The target is an NTF2 fold immunity protein domain-containing protein from an unclassified Lactobacillus. Its sequence, which may cover just one domain, is: MEQIDKRELENQIYSFMKEMNIWEVETEQKYSEVGIEDYGVEAGKKLKSIYDAYLTVKDRHLGRLPIPNAGFPPEYDLNCEKITNVTVLSSKKVKVETIWTHPVVEESKIKYRYIMINSNGKWLLDSKKMYSSVTQKWKGITF

The starting design is a 66-residue minibinder: MSFDKEEVYEAMSEFLEEAFDRGDREAIESFLEALADAGDTELANLFWELYREFRHEYRRFWYRRR

Structure prediction before any mutation:
């Protein structure tokens, strides 16, 4: 069985998180300056470019596109989200678990679970789940 | 003392709907800051869960306000 390079996989998810952080910070600032009516299409195009580079190809019915909202603090931040476990499910499929810690209320933590799939030698994000404290179940969410 | 998560979830959901309808991001940020100041971890988690959901679905309200 071929050994999975966890460093390459982790770098891929970290790079995704960085791109999403940069996108949301810029988008929130632009929405504040010129409004979603004037920038929303551009924000959507940029977000789609990130999704195309990092996600598997599938129909994501309820997603942030075509005109995404943006907020503060950014949803992705490497200072707030840490990988806690990487589980190899197969030679081409891995589960990555993280904990996101609120940047102001440090006791507030949210658990995420990502599925990554190797497609033609590249690790792509396939799905994301969040642990819901209301239902006490894992809920599929969009990126 | 416990709280009814479903009642709190509904109240926060209503607050978020009203704040997003008015474009009042300052109200959302002020509420989050108040939860942080109070140190209420469970409420902060519930609010953040809802806020992330509304951040992803708000595009429908944004289009329809015009």
């Amino acid at each position: 069985m071929e050994q999975i390079d966890k460093r390459e996989l982790e770098n891929q998810i970290y790079s995704f998180m960085k791109e999403m952080n940069i996108w949301e910070v810029e988008t929130e600032q632009k929405y504040s300056e010129v409004g979603i009516e004037d920038y929303g299409v551009e924000a959507g195009k940029k977000l789609k470019s990130i999704y195309d580079a990092y996600l598997t190809v599938k129909d994501r019915h309820l997603g942030r596109l075509p005109i995404p909202n943006a907020g503060f603090p950014p949803e992705y931040d490497l200072n707030c989200e840490k990988i806690t476990n990487v589980t190899v499910l197969s030679s081409k499929k891995v589960k990555v678990e993280t904990i996101w810690t609120h940047p102001v209320v440090e006791e507030s933590k949210i658990k995420y679970r990502y599925i990554m799939i190797n497609s033609n030698g590249k690790w792509l994000l396939d799905s994301k789940k969040m642990y819901s404290s209301v239902t006490q179940k894992w809920k599929g969410i969009t990126f | 003392m416990s709280f009814d998560k479903e009642e709190v979830y509904e109240a926060m959901s209503e607050f978020l709907e009203e704040a997003f309808d008015r474009g009042d991001r300052e109200a959302i940020e002020s509420f989050l800051e108040a939860l942080a100041d109070a140190g209420d971890t469970e409420l902060a988690n519930l609010f953040w869960e809802l806020y992330r959901e509304f951040r992803h679905e708000y595009r429908r309200f944004w289009y329809r306000r015009r």

The binding site spans several target loops and strands, plus nearby helical surface. It includes acidic residues (Glu24, Glu28, Glu75), a loop running from Asn69 to Pro74, hydrophobic residues such as Trp100, Ile110 and Met130, and exposed loops around Ser108 and Val134. The binder has three helices followed by a tail.

Each trial makes changes to the template, the best design so far. Changes always refer to the binder, and the partners a binder residue touches belong to the target. All structures and outcomes here are a model's predictions, plausible but untested by experiment.

What happens when E53F, R55H and H56F rework the end of helix 3? The binder's Glu53 and Arg55 form salt bridges with Lys139 and Glu24, while its His56 hydrogen bonds to Glu75 and Thr142. The result ranks far lower than the starting design. No reliable pose emerges, perhaps because several polar anchors disappear at once.

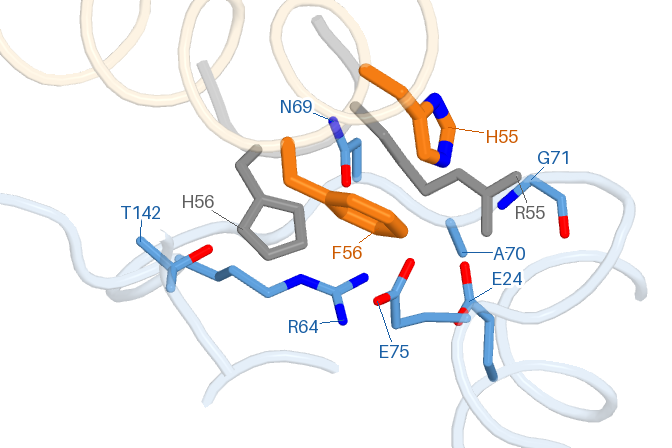
R55H and H56F near the target's Glu24, Glu75 and Thr142, with old side chains in gray, new ones in orange and target residues in blue. In every panel, a dashed line is a polar contact in that particular model; the text counts only contacts that most of the models share.

How do L32R and R59P fare? The binder's Leu32, on helix 2, grazes Pro73 and His102, and its Arg59, in the tail, hydrogen bonds to the Leu65 backbone. Computed binding goes down, and the starting design stays. The binder cannot be placed with confidence. Proline cannot donate arginine's hydrogen bond, but the two changes are not separated here.

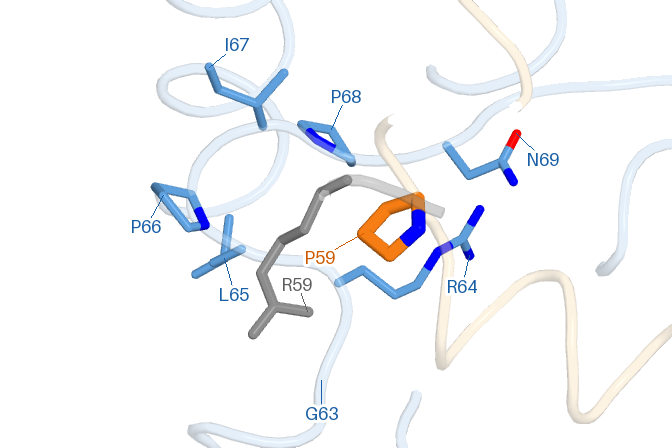
R59P beside the target loop from Gly63 to Asn69.

What about Y9E and T41P? Tyr9, on binder helix 1, rests against Val134, and Thr41, at the start of helix 3, against Glu107. This pair ranks higher and becomes the template. Both new residues keep those partners, while the binder's Trp48 adds contacts with Glu75 and His102. Proline often suits the first turn of a helix and may help seat this one, though either change could be responsible.

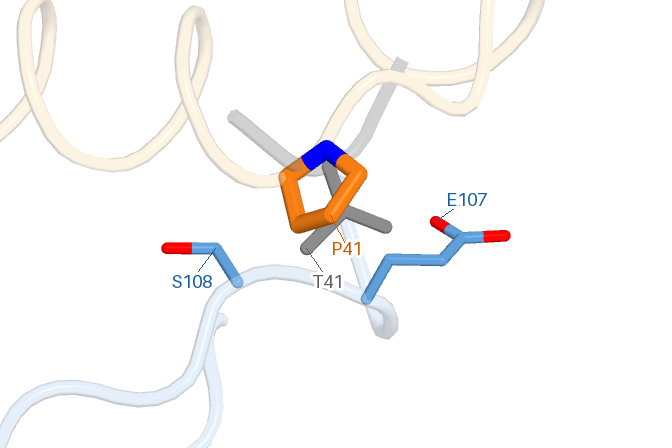
T41P next to the target's Glu107 and Ser108.

Where do A36R, A44P, N45F and R60H lead? The binder's Ala36 and Ala44 both touch Val105, its Asn45 hydrogen bonds to Ser108 and the Lys109 backbone, and its Arg60 brushes Asn69. The variant scores far below the template and yields no dependable pose. A proline further into helix 3 may distort it, and phenylalanine has no polar group to offer Ser108.

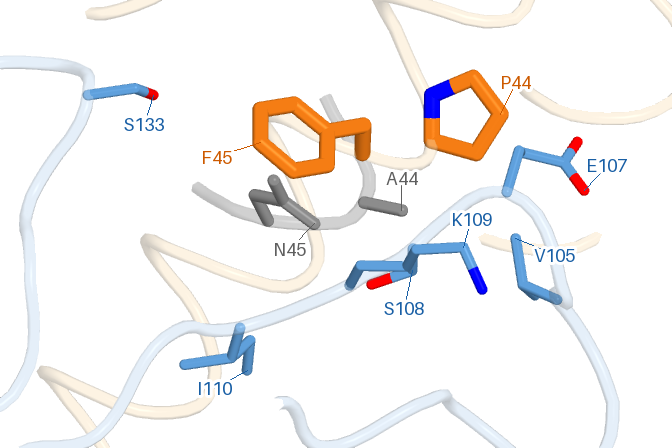
N45F and A44P with the target's Val105, Ser108, Lys109 and Ile110.

What do K5P, R55S and R60M do? The binder's Lys5 hydrogen bonds to the Ser133 backbone, its Arg55 now pairs with both Glu24 and Glu75, and its Arg60 only skims Asn69. Predicted affinity decreases. The new Pro5 and Met60 have no lasting partners, and Ser55 just reaches Asn69. The combined loss of polar contacts may matter, but no single change can be blamed.

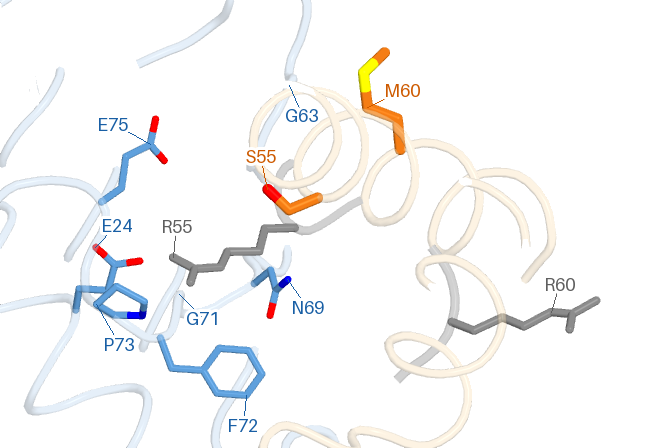
R55S and R60M near the target's Glu24, Asn69 and Glu75.

How does the template respond to W48T, E57R, F61P and W62G? Its Trp48 lies among Pro73, Glu75, Trp100, His102 and Ile110. Its Phe61 leans on Ile36, while its Glu57 and Trp62 make only glancing contacts. The design ranks lower. The new Thr48 still meets Trp100 and Ile110, but the other three positions lose touch with the target. Stripping two aromatic rings from the tail may contribute.

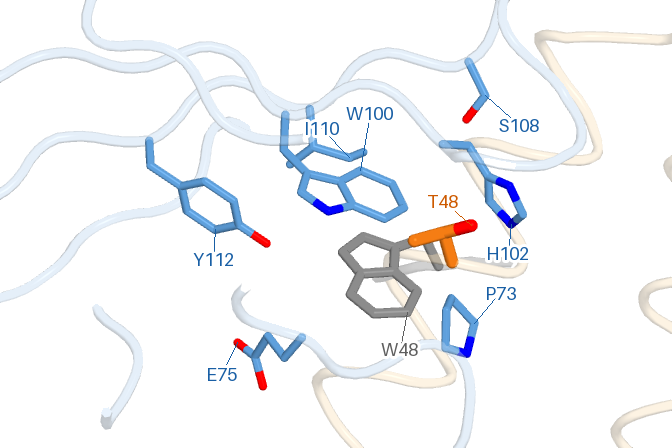
W48T among the target's Pro73, Trp100, His102 and Ile110.

What comes of L46V, R55E and R65S? The binder's Leu46 and Arg65 sit at the fringe of the interface, whereas its Arg55 bridges Glu24 and Glu75. Computed binding goes down sharply. The new Val46 meets Val134 and Ser65 has no steady partner, while Glu55 lands close to those same two target glutamates. Repulsion between like charges is the likeliest cause.

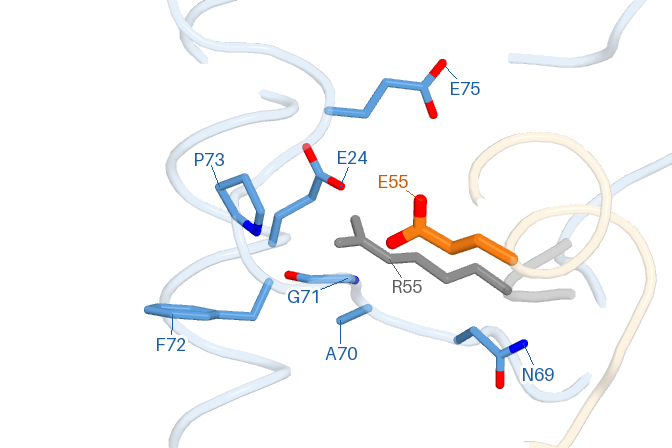
R55E with the target's Glu24, Gly71 and Glu75.

What is the effect of K5M, Y51W and R52K? The binder's Lys5 and Tyr51 hydrogen bond to the backbones of Ser133 and Phe72, and its Arg52 links Glu75 with the Thr142 backbone. The trial scores far below the template, without a trustworthy pose. Two of these changes look conservative, yet losing tyrosine's hydroxyl and arginine's branched tip could upset precisely placed hydrogen bonds.

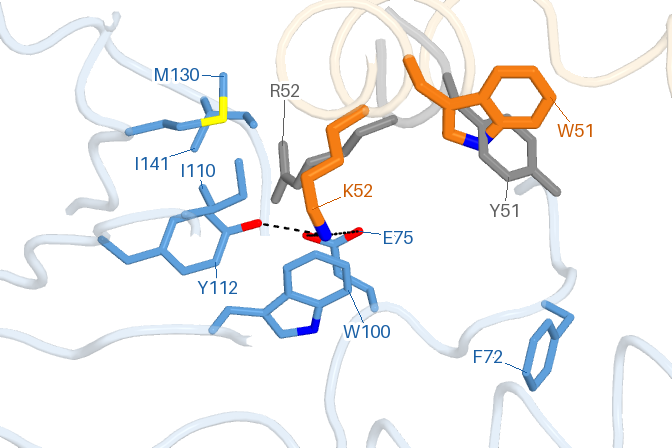
R52K and Y51W near the target's Phe72, Glu75 and Trp100.

How do K5P, L32R, A44V and L46I work together? The binder's Lys5 bonds to the Ser133 backbone, its Leu32 touches His102, its Ala44 touches Val105, and its Leu46 hardly reaches Ser133 and Val134. Predicted affinity increases, and all four changes enter the template.

The new Arg32 hydrogen bonds to the Phe72 backbone and lies along Phe72 and Pro73. On helix 3, Val44 fits against His102, Val105 and Ser108, and Ile46 meets Val134, which the binder's Pro5 only grazes. Fuller packing against these loops probably explains the shared gain.

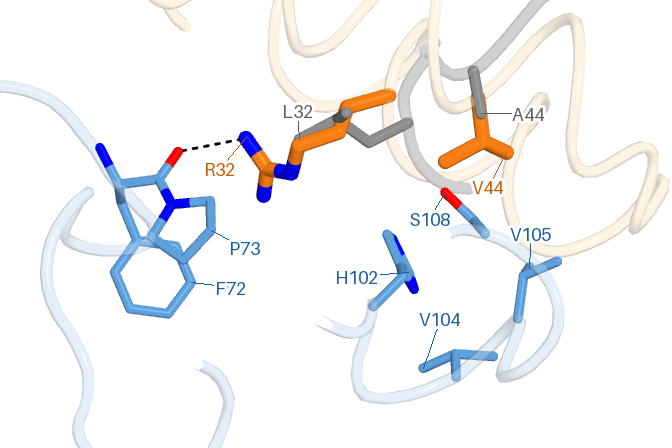
L32R and A44V with the target's Phe72, Pro73, His102 and Val105.

What follows from A36L, P41S, E53K and E57M? The binder's Pro41 nestles against Val105, Glu107 and Ser108, its Glu53 pairs with Lys139, and its Ala36 and Glu57 are peripheral. The design ranks much lower. The new Leu36 gains packing against His102 and Val104, but Ser41 loses Val105, and neither Lys53 nor Met57 holds a contact. Losing the salt bridge and the proline's fit together may outweigh the added packing.

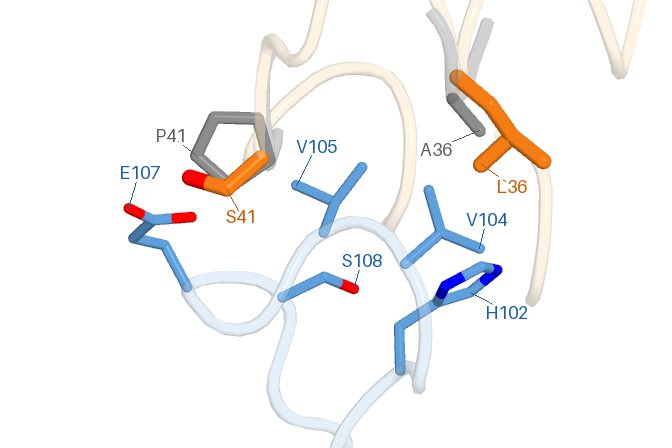
P41S and A36L along the target's His102, Val104, Val105 and Ser108.

What if the changes are E53R, F54L and R55Q? The binder's Glu53 and Arg55 hold salt bridges to Lys139 and Glu24, and its Phe54 brushes Asn69. Computed binding is about level, so the template stays. The new Arg53 lies against Met130 and Lys139 and bonds to the Gly140 backbone. Its neighbor Leu54 has no steady contact, while Gln55 touches Gly71 and makes a backbone hydrogen bond to Asn69. These contacts may compensate for the two bridges.

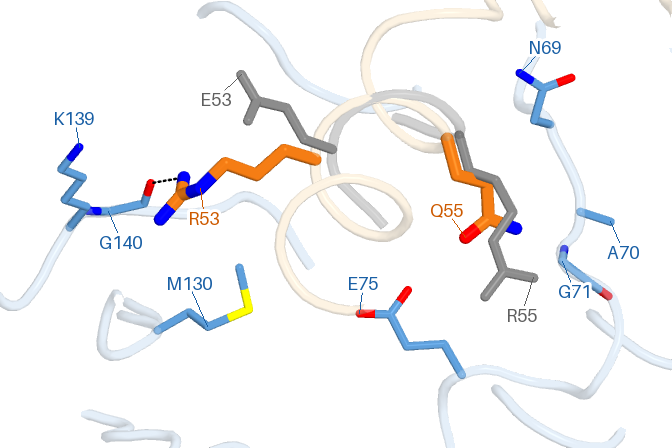
R55Q and E53R near the target's Asn69, Gly71, Met130 and Lys139.

Where do F20M, I46V and R59E leave the design? The binder's Phe20 skims Asn69, its Ile46 rests on Val134, and its Arg59 now bonds to the Gly63 backbone. Predicted affinity decreases steeply, and the pose is uncertain. One possible reason is that glutamate cannot replace arginine as a donor to a backbone carbonyl.

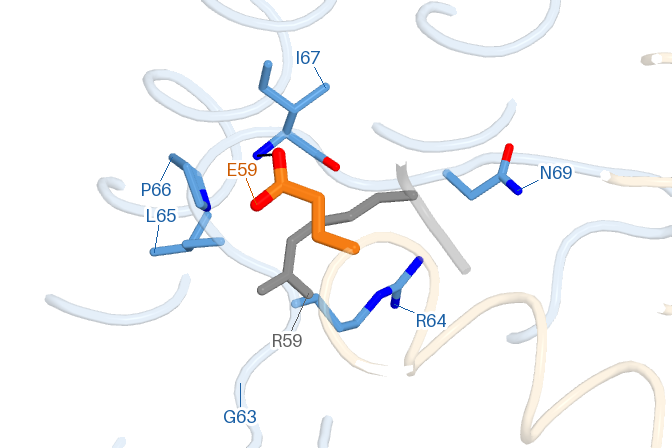
R59E beside the target's Gly63, Arg64 and Leu65.

How does helix 3 take V44T, N45S and R52W? Its Val44 sits against His102, Val105 and Ser108, its Asn45 bonds to Ser108, and its Arg52 pairs with Glu75. The variant ranks far lower. The binder shifts, with Trp52 settling among Pro73, Glu75, Trp100 and Ile110 while Thr44 and Ser45 largely let go. The bulky ring may find its place at the expense of the remaining interface.

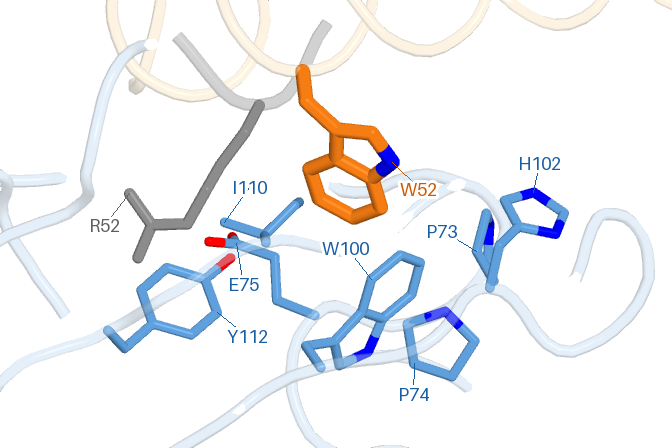
R52W among the target's Pro73, Glu75, Trp100 and Ile110.

What do P5E, R32Q, Y51A and R52Q bring? The binder's Pro5 is marginal, its Arg32 and Tyr51 both bond to the Phe72 backbone, and its Arg52 forms the Glu75 salt bridge. Computed binding goes down a long way. The new Gln32 and Gln52 merely touch Pro73 and Glu75, while Glu5 and Ala51 have no stable partners. Losing the bridge along with both bonds to Phe72 is a plausible explanation.

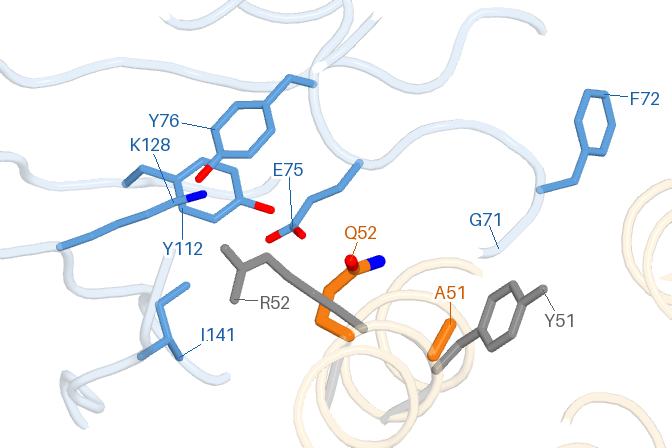
R52Q and Y51A with the target's Phe72, Glu75 and Tyr112.

What about E9D, E49D, R55Y and R59M? The binder's Glu9 touches Val134, and its Glu49 lies across Met130 and Ser132 and bonds to Ser133. Its Arg55 pairs with Glu24, and its Arg59 bonds to the Gly63 backbone. This set scores far below the template and gives no clear pose. The shorter aspartates may fall short of their partners, though replacing two arginines could matter as much.

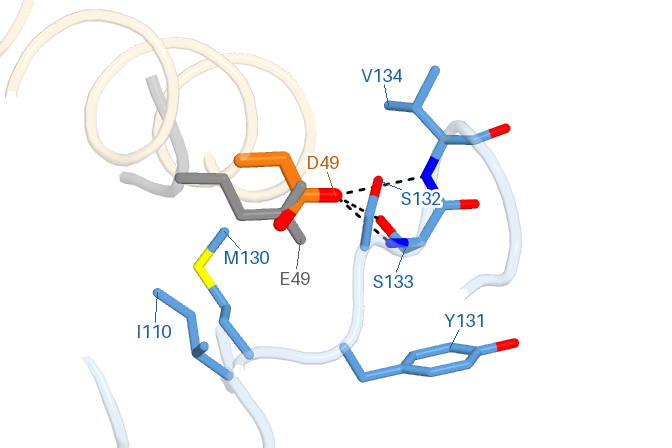
E49D beside the target's Met130, Ser132 and Ser133.

How do N45T, W48T and R64K compare with the template? The binder's Asn45 bonds to Ser108 and the Lys109 backbone, its Trp48 touches Pro73 and Trp100, and its Arg64 has no regular partner. The design scores above the template and replaces it.

The new Thr45 keeps hydrogen bonding to Ser108, Thr48 fits against Trp100 and Ile110, and Lys64 stays free. Further along helix 3, Glu49, Glu53 and His56 gain contacts with Ile110, Met130 and Ile141, respectively. Smaller side chains may let the helix settle more snugly. W48T also appears in an earlier, lower-ranking set, so its context seems to matter.

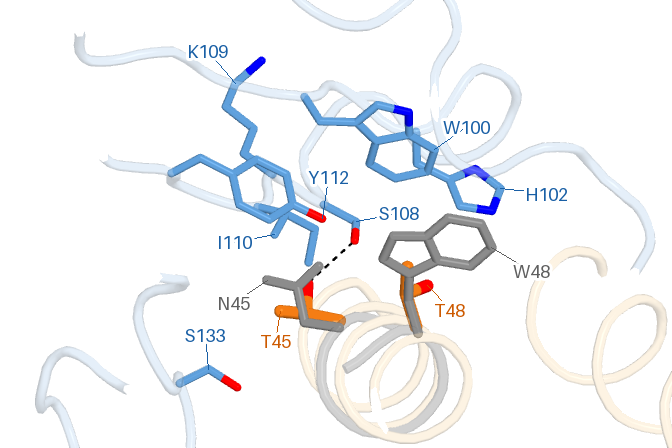
W48T and N45T with the target's Trp100, Ser108 and Ile110.

What happens with P5W and R52K? In the current template, Pro5 rests on Val134, and Arg52 touches Glu75 and Trp100 and hydrogen bonds to Tyr112. The pair ranks lower. The new Trp5 makes no steady contact, whereas Lys52 keeps the Tyr112 bond and pairs with Glu75. The binder's His56 loses its own bond to Glu75, so the cost may lie there or in the lost Val134 contact.

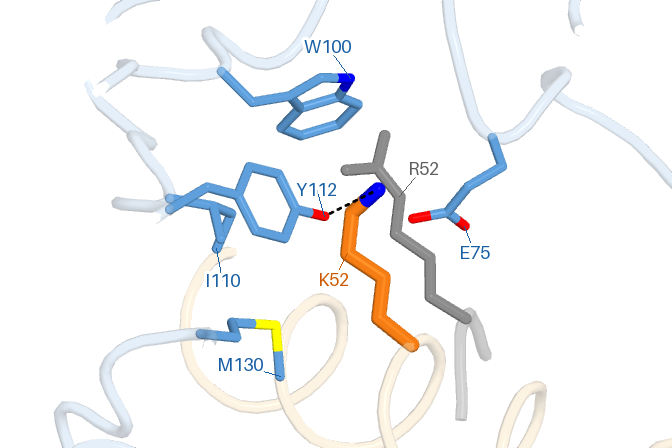
R52K among the target's Glu75, Trp100, Tyr112 and Met130.

What is the result of A38L, F54L and E57R? The binder's Ala38 has no consistent partner, its Phe54 grazes Asn69, and its Glu57 just reaches Leu62 and Thr142. Predicted affinity is essentially unchanged, and the template is kept. None of the new side chains holds on to the target, which probably explains the tolerance.

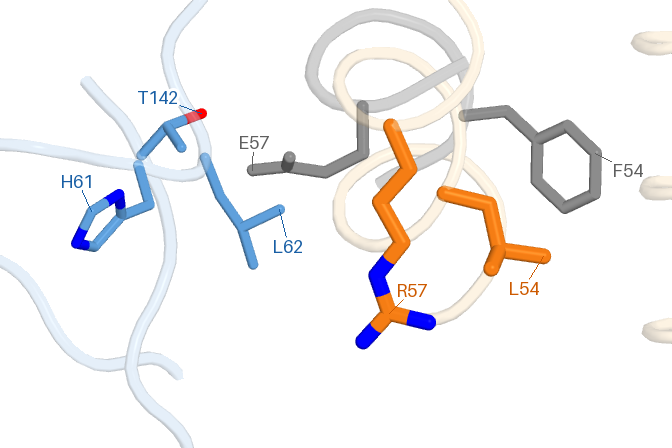
E57R and F54L near the target's His61, Leu62 and Thr142.

How do E6R, R55S and F61L turn out? The binder's Glu6 brushes Val134, its Arg55 pairs with Glu24 and bonds to the Pro73 backbone, and its Phe61 now has no steady contact. The design ranks about the same and is not adopted. The new Ser55 makes a backbone hydrogen bond to Asn69, while Arg6 and Leu61 touch the target only lightly. The binder's Arg25 and Glu29 both gain contact with Phe72, possibly offsetting the lost bridge.

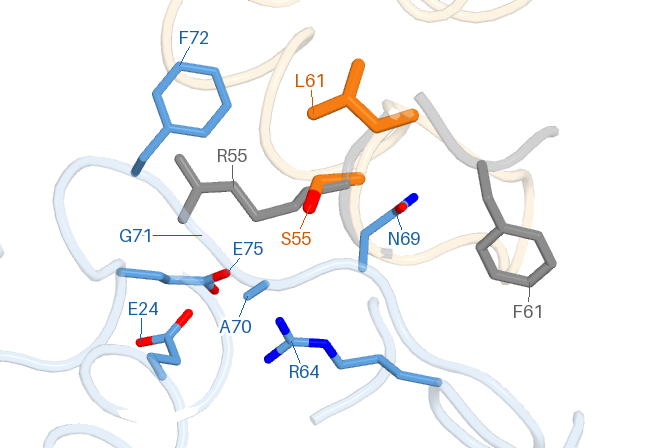
R55S and F61L with the target's Glu24, Asn69 and Phe72.

The best design overall carries K5P, Y9E, L32R, T41P, A44V, N45T, L46I, W48T and R64K. It ranks far higher than the start, and its interface is predicted with confidence. Its sequence is: MSFDPEEVEEAMSEFLEEAFDRGDREAIESFREALADAGDPELVTIFTELYREFRHEYRRFWYKRR

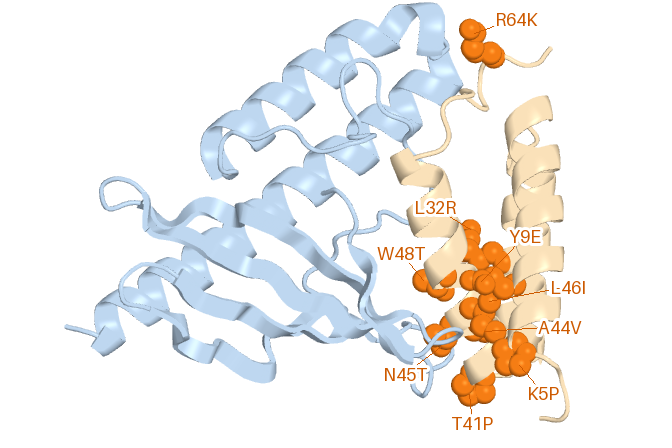
The final complex, with the target in pale blue, the binder in pale orange and side chains that differ from the start as orange spheres.

The predictions favor a binder whose helix 3 carries the interface. Its first half suits compact side chains: Pro41 and Val44 against the loop around Ser108, Thr45 hydrogen bonding to that serine, Ile46 on Val134, and Thr48 on Trp100 and Ile110. Its second half suits longer polar ones: Glu49 reaching Ser133, Arg52 beside Glu75 and Tyr112, and His56 bonding to Glu75 and Thr142. The other helices add support, with Pro5 and Glu9 on Val134, Arg25 pairing with Glu28, and Arg32 on Pro73. Because the changes come in groups, these preferences are firmer as a pattern than one by one.

The salt bridges from binder positions 53 and 55 appear replaceable when other contacts compensate, and positions 38, 54 and 57 have some latitude. The predictions disfavor combinations that put an acid or an aromatic ring at binder position 55, replace the binder's Tyr51, Arg52 or Arg59, or crowd positions 44 and 45 with proline and phenylalanine. Overall, they favor a closely seated helix with hydrogen bond donors facing the target's acidic residues and exposed backbone.